Substitutions in a nanobody against fission yeast Vps25

The nanobody covers a largely helical surface of vacuolar protein-sorting-associated protein 25 (Vps25) from Schizosaccharomyces. Hydrophobic side chains lie among charged and polar ones here, with loops completing the patch. Every structure and binding outcome described below is a computational prediction, not a measurement.

Target sequence: MRVPSIYNFPPFFTRQLNDNTWHSQKAAWQMWILLWCRENRQTSITINPELLESSLLHNSTIHRTLPLSVFREIVEDMVKQNLAEWTEKRNPKDVFWVYWRSISEWGNMILKWLSDMGREGSICTFYELQEQYKEVDCLDEVLLHKVLELLMKKGNIELMKGSSGKYSGFKVLKA

Starting nanobody: DVQLVESGGGLVQPGGSLRLSCAASESISMFTIMAWYRQGPGEQRELVAVIFSTGITVYADSVKGRFTISRDNAKNMVYLLMSNLRPEDTAVYYCNRGIGDPWGQGTQVTVSS

Predicted complex (target, then binder):
């Protein structure tokens, strides 16, 4: 993955005190987080000490690492911008979704696939969807459900419960 | 996939200006990132500018203060206004939705002294 040139600039890894410089630094980190997640097909991040060893926060060429406290500050701003979303409602919040594709974009991709495969009027399980359409296999169960709920609200599908009482599939109404 | 078509390139003198356009075949309002990249002769493609869905922008250091990225969601257009151009800005410029494939044909910008 080609890294932005600022990622090789050592002060990039230290929270800048000047407000204008900080706002620029924050935006550049948010760009990097989105690009890194897309390249790695990763839709969520867990904030833990192991993250400090990842190529997301650690640049081994210049021996610099972004502190987790600064990372959290950047992520909180991403959440305010709807570029990310915490998976937890209460503290501690350690896991968040990263929207390098929006829920709407994921939904449109699924609808197009359903149409291309001639699935209107048929039933599709969550397992079948992710097995047959690998583009969406990076979505965790909760995030996939959120995407499908959007499609249901738009009238494209009807969510269906399996024998366990949990949603496990859907009927394609209009793709 | 969304088709992106770049235009507006050309031959320009150092210190000149150009406005590149990127026309999208579908709505761009749902895309988190739109970006311009460039590739000079014998070089790898590099990120030039990014614009978030919120309107926040990020620039490569080499173009900061000289280039301006913008988006018009109503027209499904992304623009790159380039001013004070230098020979080093000579490259094929590509519009992309932030990451990877597919790439369009790009638009050539040549800054000759």
């Amino acid at each position: 993955m080609r890294v932005p040139s600022i990622y090789n600039f050592p002060p990039f890894f230290t929270r800048q005190l000047n407000d204008n410089t900080w706002h620029s630094q924050k935006a550049a980190w948010q760009m990097w987080i989105l690009l890194w997640c897309r390249e790695n097909r990763q839709t969520s991040i867990t904030i833990n000490p192991e993250l400090l060893e990842s190529s997301l926060l650690h640049n081994s060429t210049i021996h610099r690492t972004l502190p987790l406290s600064v990372f959290r500050e950047i992520v909180e701003d991403m959440v305010k911008q709807n570029l990310a979303e915490w998976t937890e409602k209460r503290n501690p919040k350690d896991v968040f979704w990263v929207y390098w594709r929006s829920i709407s974009e994921w939904g449109n991709m699924i609808l197009k696939w359903l149409s291309d495969m001639g699935r209107e009027g048929s039933i599709c399980t969550f397992y079948e969807l992710q097995e047959q359409y690998k583009e969406v296999d990076c979505l965790d169960e909760v995030l996939l459900h959120k995407v499908l709920e959007l499609l249901m609200k738009k009238g494209n599908i009807e969510l269906m419960k399996g024998s366990s009482g949990k949603y496990s599939g859907f009927k394609v109404l209009k793709a | 996939d969304v088709q992106l078509v770049e235009s507006g390139g050309g031959l320009v003198q150092p210190g000149g200006s150009l406005r590149l356009s990127c026309a999208a075949s579908e709505s761009i309002s749902m895309f988190t990132i739109m970006a311009w990249y460039r590739q000079g002769p014998g070089e790898q493609r590099e990120l030039v500018a990014v614009i978030f869905s919120t309107g926040i922008t990020v620039y490569a250091d080499s173009v900061k203060g000289r280039f301006t990225i913008s988006r018009d969601n109503a027209k499904n257009m992304v623009y790159l206004l380039m001013s004070n151009l230098r020979p080093e800005d000579t490259a094929v410029y590509y519009c992309n939705r932030g990451i990877g494939d597919p790439w369009g044909q790009g638009t050539q910008v040549t800054v000759s002294s």

Residues are numbered sequentially along each chain, not by an antibody scheme. Each mutant is made from, and compared with, the running best, which at first is the starting nanobody.

1. Ile99Phe alters a position in the binder's CDR3 loop that rests against target Leu35 and Arg38. The substitution is predicted to be tolerated, with no real gain, and is not kept. Phenylalanine only grazes those residues and target Glu39, so its extra bulk seems to add little. Elsewhere, target Arg2 trades a salt bridge with binder Glu46 for contact with binder Gln44.

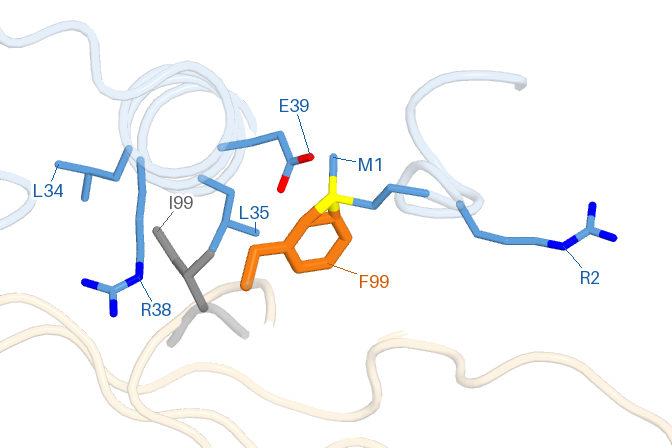
Ile99Phe near target Leu35, Arg38 and Glu39, with the old side chain gray, the new one orange and target residues blue. These views use one predicted model apiece and draw its polar contacts as dashes; only those that persist from model to model count as bonds in the text.

2. Phe52Trp enlarges a CDR2 ring that lies against target Gln30, Met31 and Leu83. The calculation strongly disfavors it, and the running best stands. No reliable binding arrangement emerges, so there are no new contacts to inspect. The double ring may be too large for this space.

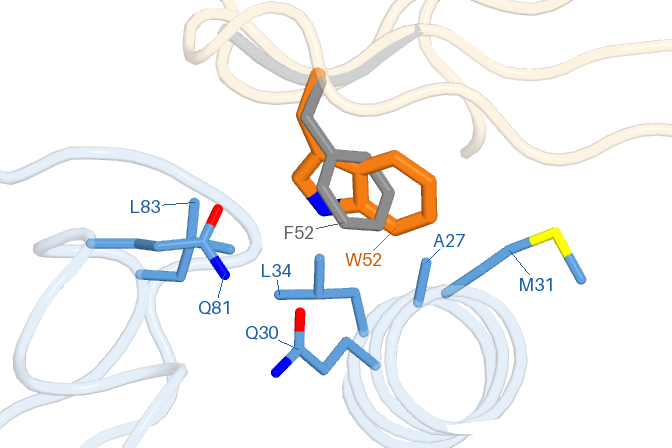
Phe52Trp laid onto the earlier design's pose, near target Gln30, Met31 and Leu83.

3. Phe52Leu and Ile56Arg come together in CDR2. Phe52 contacts target Gln30, Met31 and Leu83, while Ile56 just brushes target Ala27 and Gln81. The pair is predicted to be advantageous and becomes the running best. Leu52 meets target Leu34. Arg56 lies along target Ala27 and Gln81, hydrogen-bonds to Gln30 and forms a salt bridge with Asp77, despite the like charge of nearby Lys26. These polar contacts are a plausible source of the gain, but this mutant cannot separate the two substitutions.

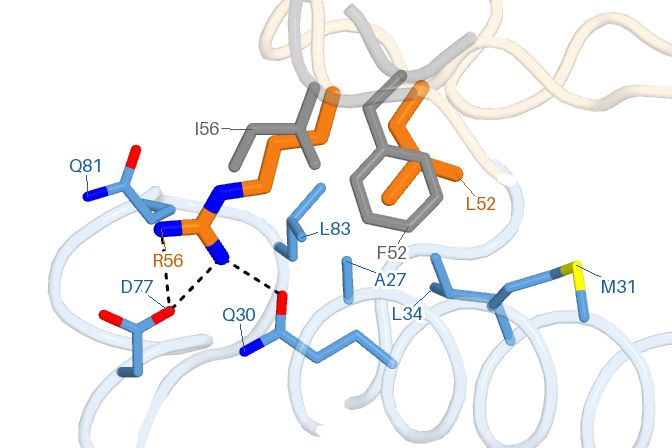
Phe52Leu and Ile56Arg with target Gln30, Met31, Leu34, Asp77 and Gln81.

4. Phe31Asn replaces a CDR1 ring that leans on target Glu105 with a small polar amide. It is predicted to be highly damaging and is discarded. The model cannot place the nanobody with confidence. The ring may cover the glutamate's nonpolar stem or support the loop's shape in a way that asparagine cannot.

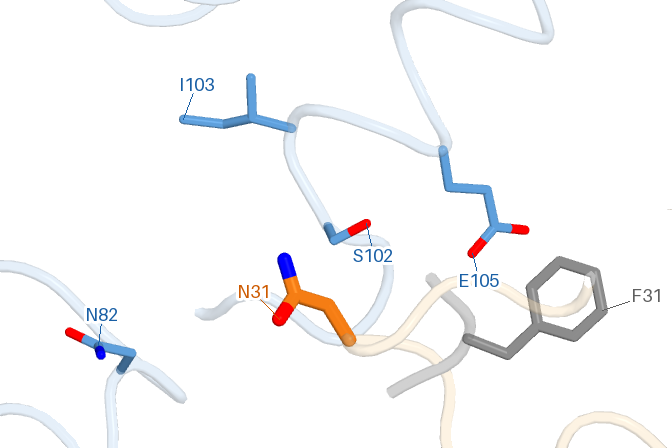
Phe31Asn laid onto the earlier design's pose, near target Ser102, Ile103 and Glu105.

5. Arg56Pro changes the binder residue that reaches target Ala27, Gln30, Asp77 and Gln81. This mutant is heavily disfavored by the calculation, so arginine stays. Proline makes only glancing contact with target Ala27 and Gln81, and a regained hydrogen bond from binder Thr54 to Gln81 does not compensate. Losing the salt bridge and the bond to Gln30 probably matters, and proline may also constrain the loop.

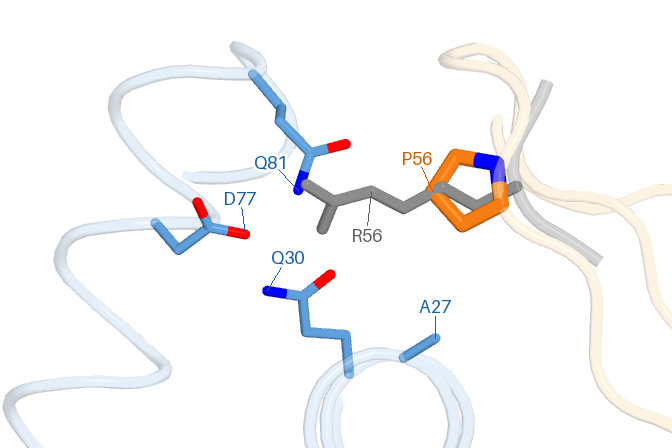
Arg56Pro with target Ala27, Gln30, Asp77 and Gln81.

6. Ile33Phe puts a ring at a CDR1 position that sits against target Leu34 and Leu35. The calculation disfavors the substitution, and it is dropped. Phenylalanine touches the same leucines, so the contacts alone do not explain the decline. A rigid, flat side chain may fit them less comfortably than an aliphatic one.

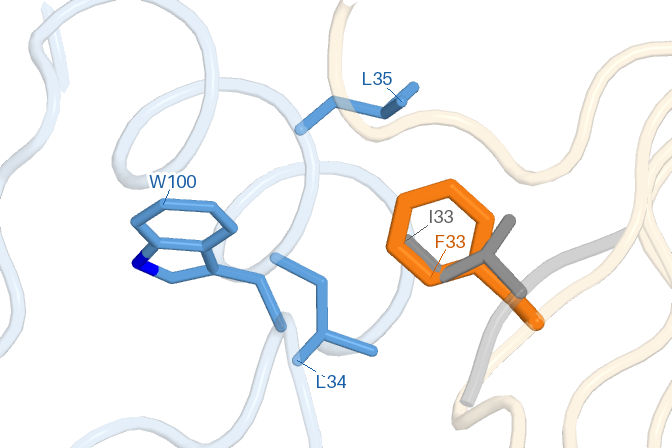
Ile33Phe beside target Leu34, Leu35 and Trp100.

7. Leu52Ile swaps the CDR2 leucine touching target Leu34 for its isomer. The effect is predicted to be severely damaging, and leucine is retained. Isoleucine contacts target Met31 and Leu83 instead. Binder Leu47 loses target Met31 and binder Arg56 loses target Gln81, although binder Asp101 gains salt bridges with target Arg38 and Arg101. Branching next to the backbone, which neither leucine nor phenylalanine has, may disturb the surrounding fit.

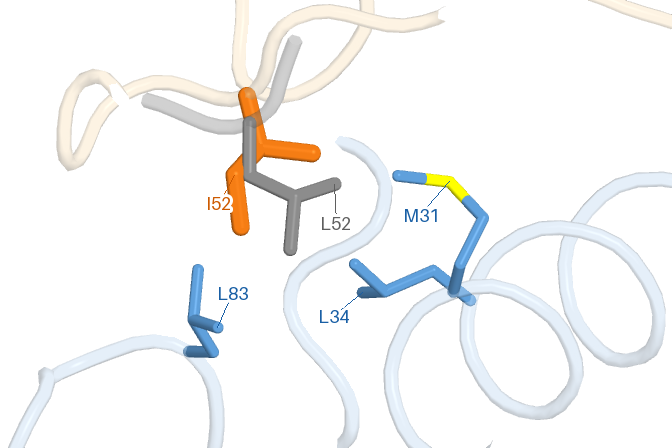
Leu52Ile with target Met31, Leu34 and Leu83.

8. Thr32Tyr concerns a CDR1 residue that nestles against target Leu34, Tyr99 and Trp100 and hydrogen-bonds to the backbone of Tyr99. The calculation strongly disfavors the mutant, leaving the running best unchanged. No dependable complex is found. Tyrosine probably crowds this spot, and its hydroxyl sits too far out to stand in for threonine's.

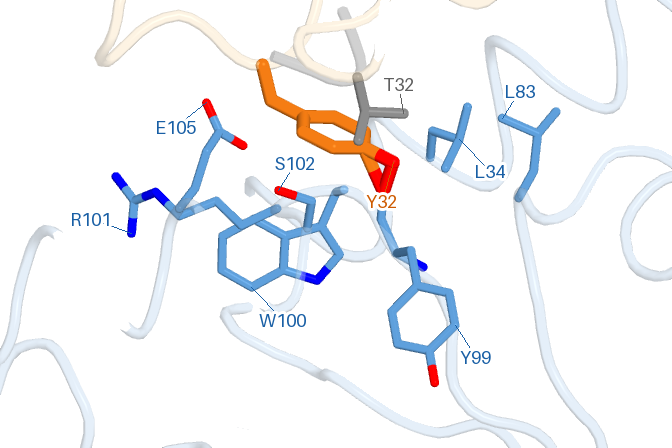
Thr32Tyr among target Leu34, Tyr99, Trp100 and Arg101.

9. Ile33Leu moves the branch point of the CDR1 side chain lying on target Leu34 and Leu35. It is predicted to be advantageous and joins the running best. Leu33 keeps both contacts and also reaches target Met31, while binder Arg45 and Ile99 lose contacts with target Arg2 and Glu39, respectively. Leucine's shape probably suits this hydrophobic patch better. The same pair of isomers thus ranks differently without any change in size or charge.

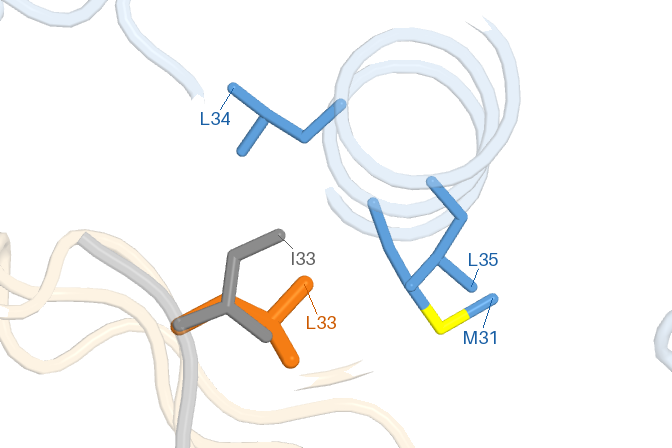
Ile33Leu against target Met31, Leu34 and Leu35.

10. Leu33Arg introduces a positive charge where the binder meets target Met31, Leu34 and Leu35. It is predicted to be very damaging, so Leu33 remains. The calculation settles on no trustworthy pose. Burying a charge among nonpolar side chains, without an acidic partner, is a likely cause.

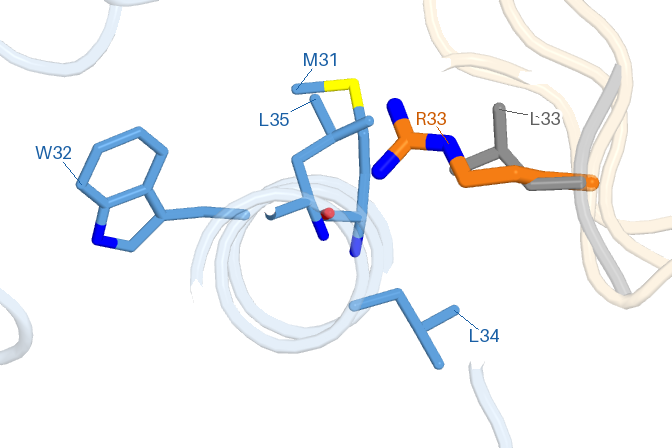
Leu33Arg laid onto the earlier design's pose, near target Met31, Trp32, Leu34 and Leu35.

11. Gly98Tyr adds a large side chain at a CDR3 position that scarcely reaches target Leu35. The calculation strongly favors this mutant, which becomes the running best. Tyr98 presses against target Leu34, Leu35, Arg38 and Trp100 and hydrogen-bonds to the backbone of Trp100, while binder Leu33 gives up its contact with Leu35. Tyrosine appears to fill space that glycine leaves empty, combining a broad nonpolar face with a polar anchor.

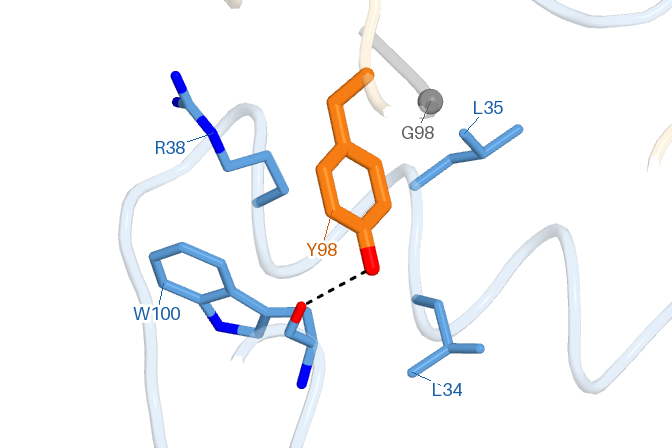
Gly98Tyr with target Leu34, Leu35, Arg38 and Trp100.

12. Tyr98Asp exchanges that ring, with its contacts to target Leu34, Leu35, Arg38 and Trp100, for a short acid. The change is predicted to be highly damaging, and tyrosine is kept. Asp98 touches target Leu35 and makes a backbone hydrogen bond to Arg38, but no salt bridge, and binder Asp101 loses its own salt bridge with Arg38. Even with an arginine nearby, this site seems to reward aromatic bulk over negative charge.

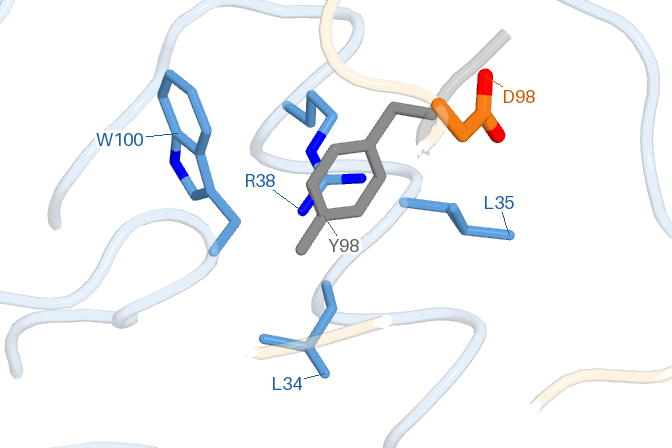
Tyr98Asp with target Leu34, Leu35, Arg38 and Trp100.

13. Leu33Tyr in CDR1 is combined with Arg97Val in CDR3. Leu33 now rests on target Leu34, while Arg97 forms a salt bridge with target Glu105 close to the like charge of target Arg101. The pair is sharply disfavored by the calculation, and neither is adopted. No credible docked structure results. Crowding at position 33, loss of the salt bridge, or both could be responsible.

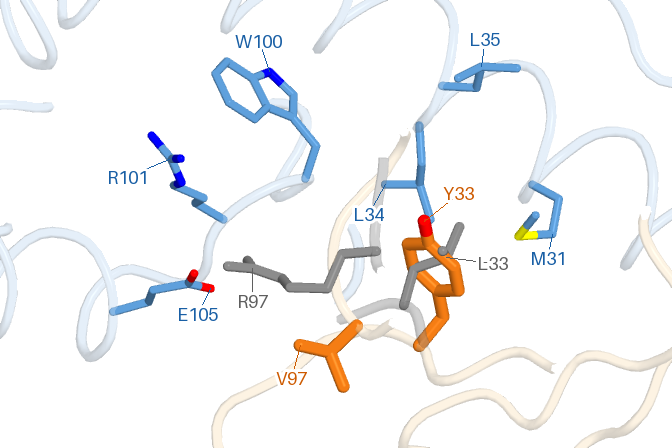
Leu33Tyr and Arg97Val near target Leu34, Leu35, Arg101 and Glu105.

14. Gly100Arg gives a side chain to a CDR3 residue whose backbone hydrogen-bonds to target Arg38. Predicted to be severely damaging, it is set aside. The nanobody's placement becomes uncertain. The new arginine may repel target Arg38, or the loop may need a backbone conformation that glycine adopts most easily.

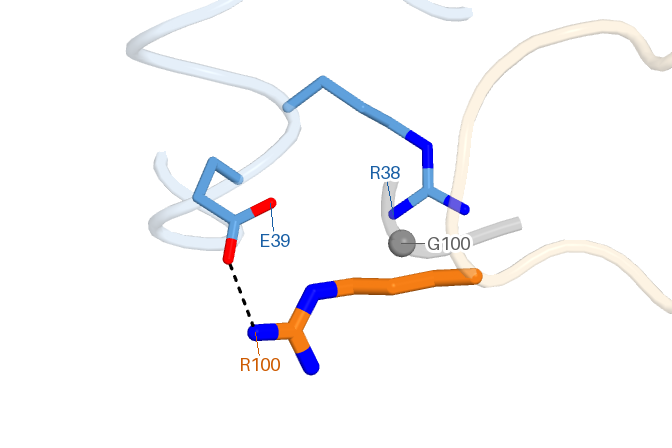
Gly100Arg near target Arg38 and Glu39.

15. Arg56Lys and Arg97Trp replace the binder arginines that pair with target Asp77 and Glu105, respectively. The calculation strongly disfavors the combination, and both arginines stay. Lys56 touches target Ala27 and hydrogen-bonds to Gln81, while Trp97 makes a backbone hydrogen bond to target Arg38. The nanobody shifts, pulling binder Leu47 off target Met31 and binder Val58 off target Ala27 and Ala28. Both salt bridges disappear, which probably contributes, though neither substitution can be blamed alone.

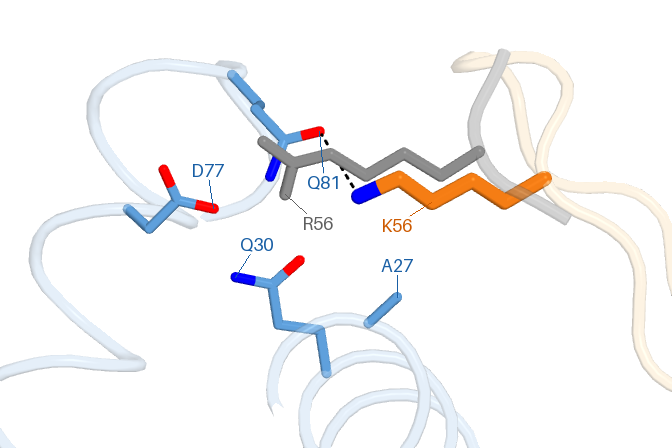
Arg56Lys with target Ala27, Gln30, Asp77 and Gln81.

16. Arg56Ser shortens the CDR2 side chain that spans target Ala27, Gln30, Asp77 and Gln81. It is predicted to be very damaging and is not carried forward. Serine retains only a faint contact with target Ala27. Because serine lacks proline's backbone constraint yet also fares poorly, the loss of arginine's reach and polar contacts is the likelier explanation for both.

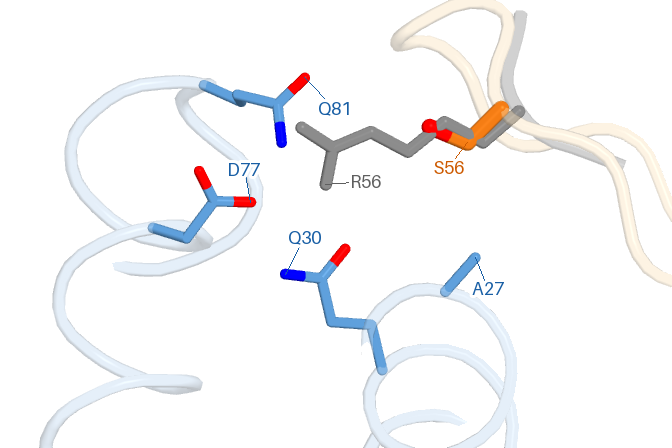
Arg56Ser with target Ala27, Gln30, Asp77 and Gln81.

The best design overall is mutant 11, which carries Ile33Leu, Phe52Leu, Ile56Arg and Gly98Tyr. The calculation favors it over the starting nanobody by a wide margin and models its interface with confidence.

Final nanobody: DVQLVESGGGLVQPGGSLRLSCAASESISMFTLMAWYRQGPGEQRELVAVILSTGRTVYADSVKGRFTISRDNAKNMVYLLMSNLRPEDTAVYYCNRYIGDPWGQGTQVTVSS

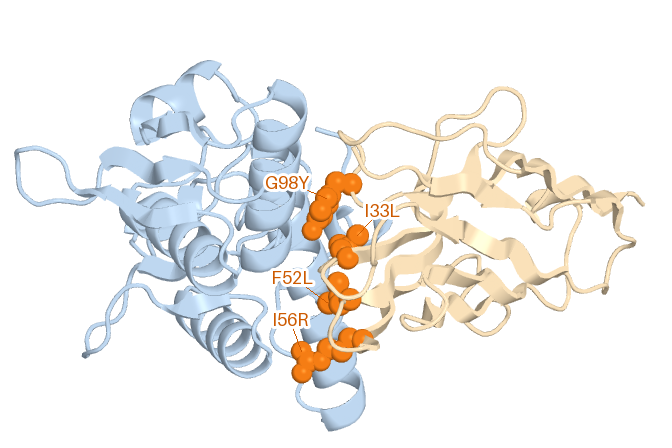
The whole final complex, with the target pale blue, the binder pale orange and side chains that differ from the start shown as orange spheres.

Against this target, the predictions favor a well-filled hydrophobic center. Binder position 98 does best with tyrosine, covering target Leu34, Leu35, Arg38 and Trp100 and bonding to the Trp100 backbone. Leucine is preferred at position 33, beside target Leu34, and small, polar Thr32 bonds to the backbone of target Tyr99. Binder Leu47, Val50 and Val58 cover target Met31. Leucine also suits position 52, although it makes no close contact in the final model and its benefit over phenylalanine is never isolated.

Around this center, the predictions favor long, matched polar contacts, above all binder Arg56 with target Asp77 and Gln30. The favored design also pairs binder Arg97 with target Glu105, though Arg97 is never changed alone, and binder Asp101 with target Arg38. It keeps binder Met30 and Phe31 against target Glu105, and binder Gly100 beside target Arg38.

In the binder, the calculations argue against large rings at positions 32 and 33, tryptophan or isoleucine at 52, and short side chains at 56. They also disfavor asparagine at 31, arginine at 33 or 100, and aspartate at 98. Added bulk is predicted to help where there is space to fill, while tightly fitted positions appear sensitive even to a change in branching.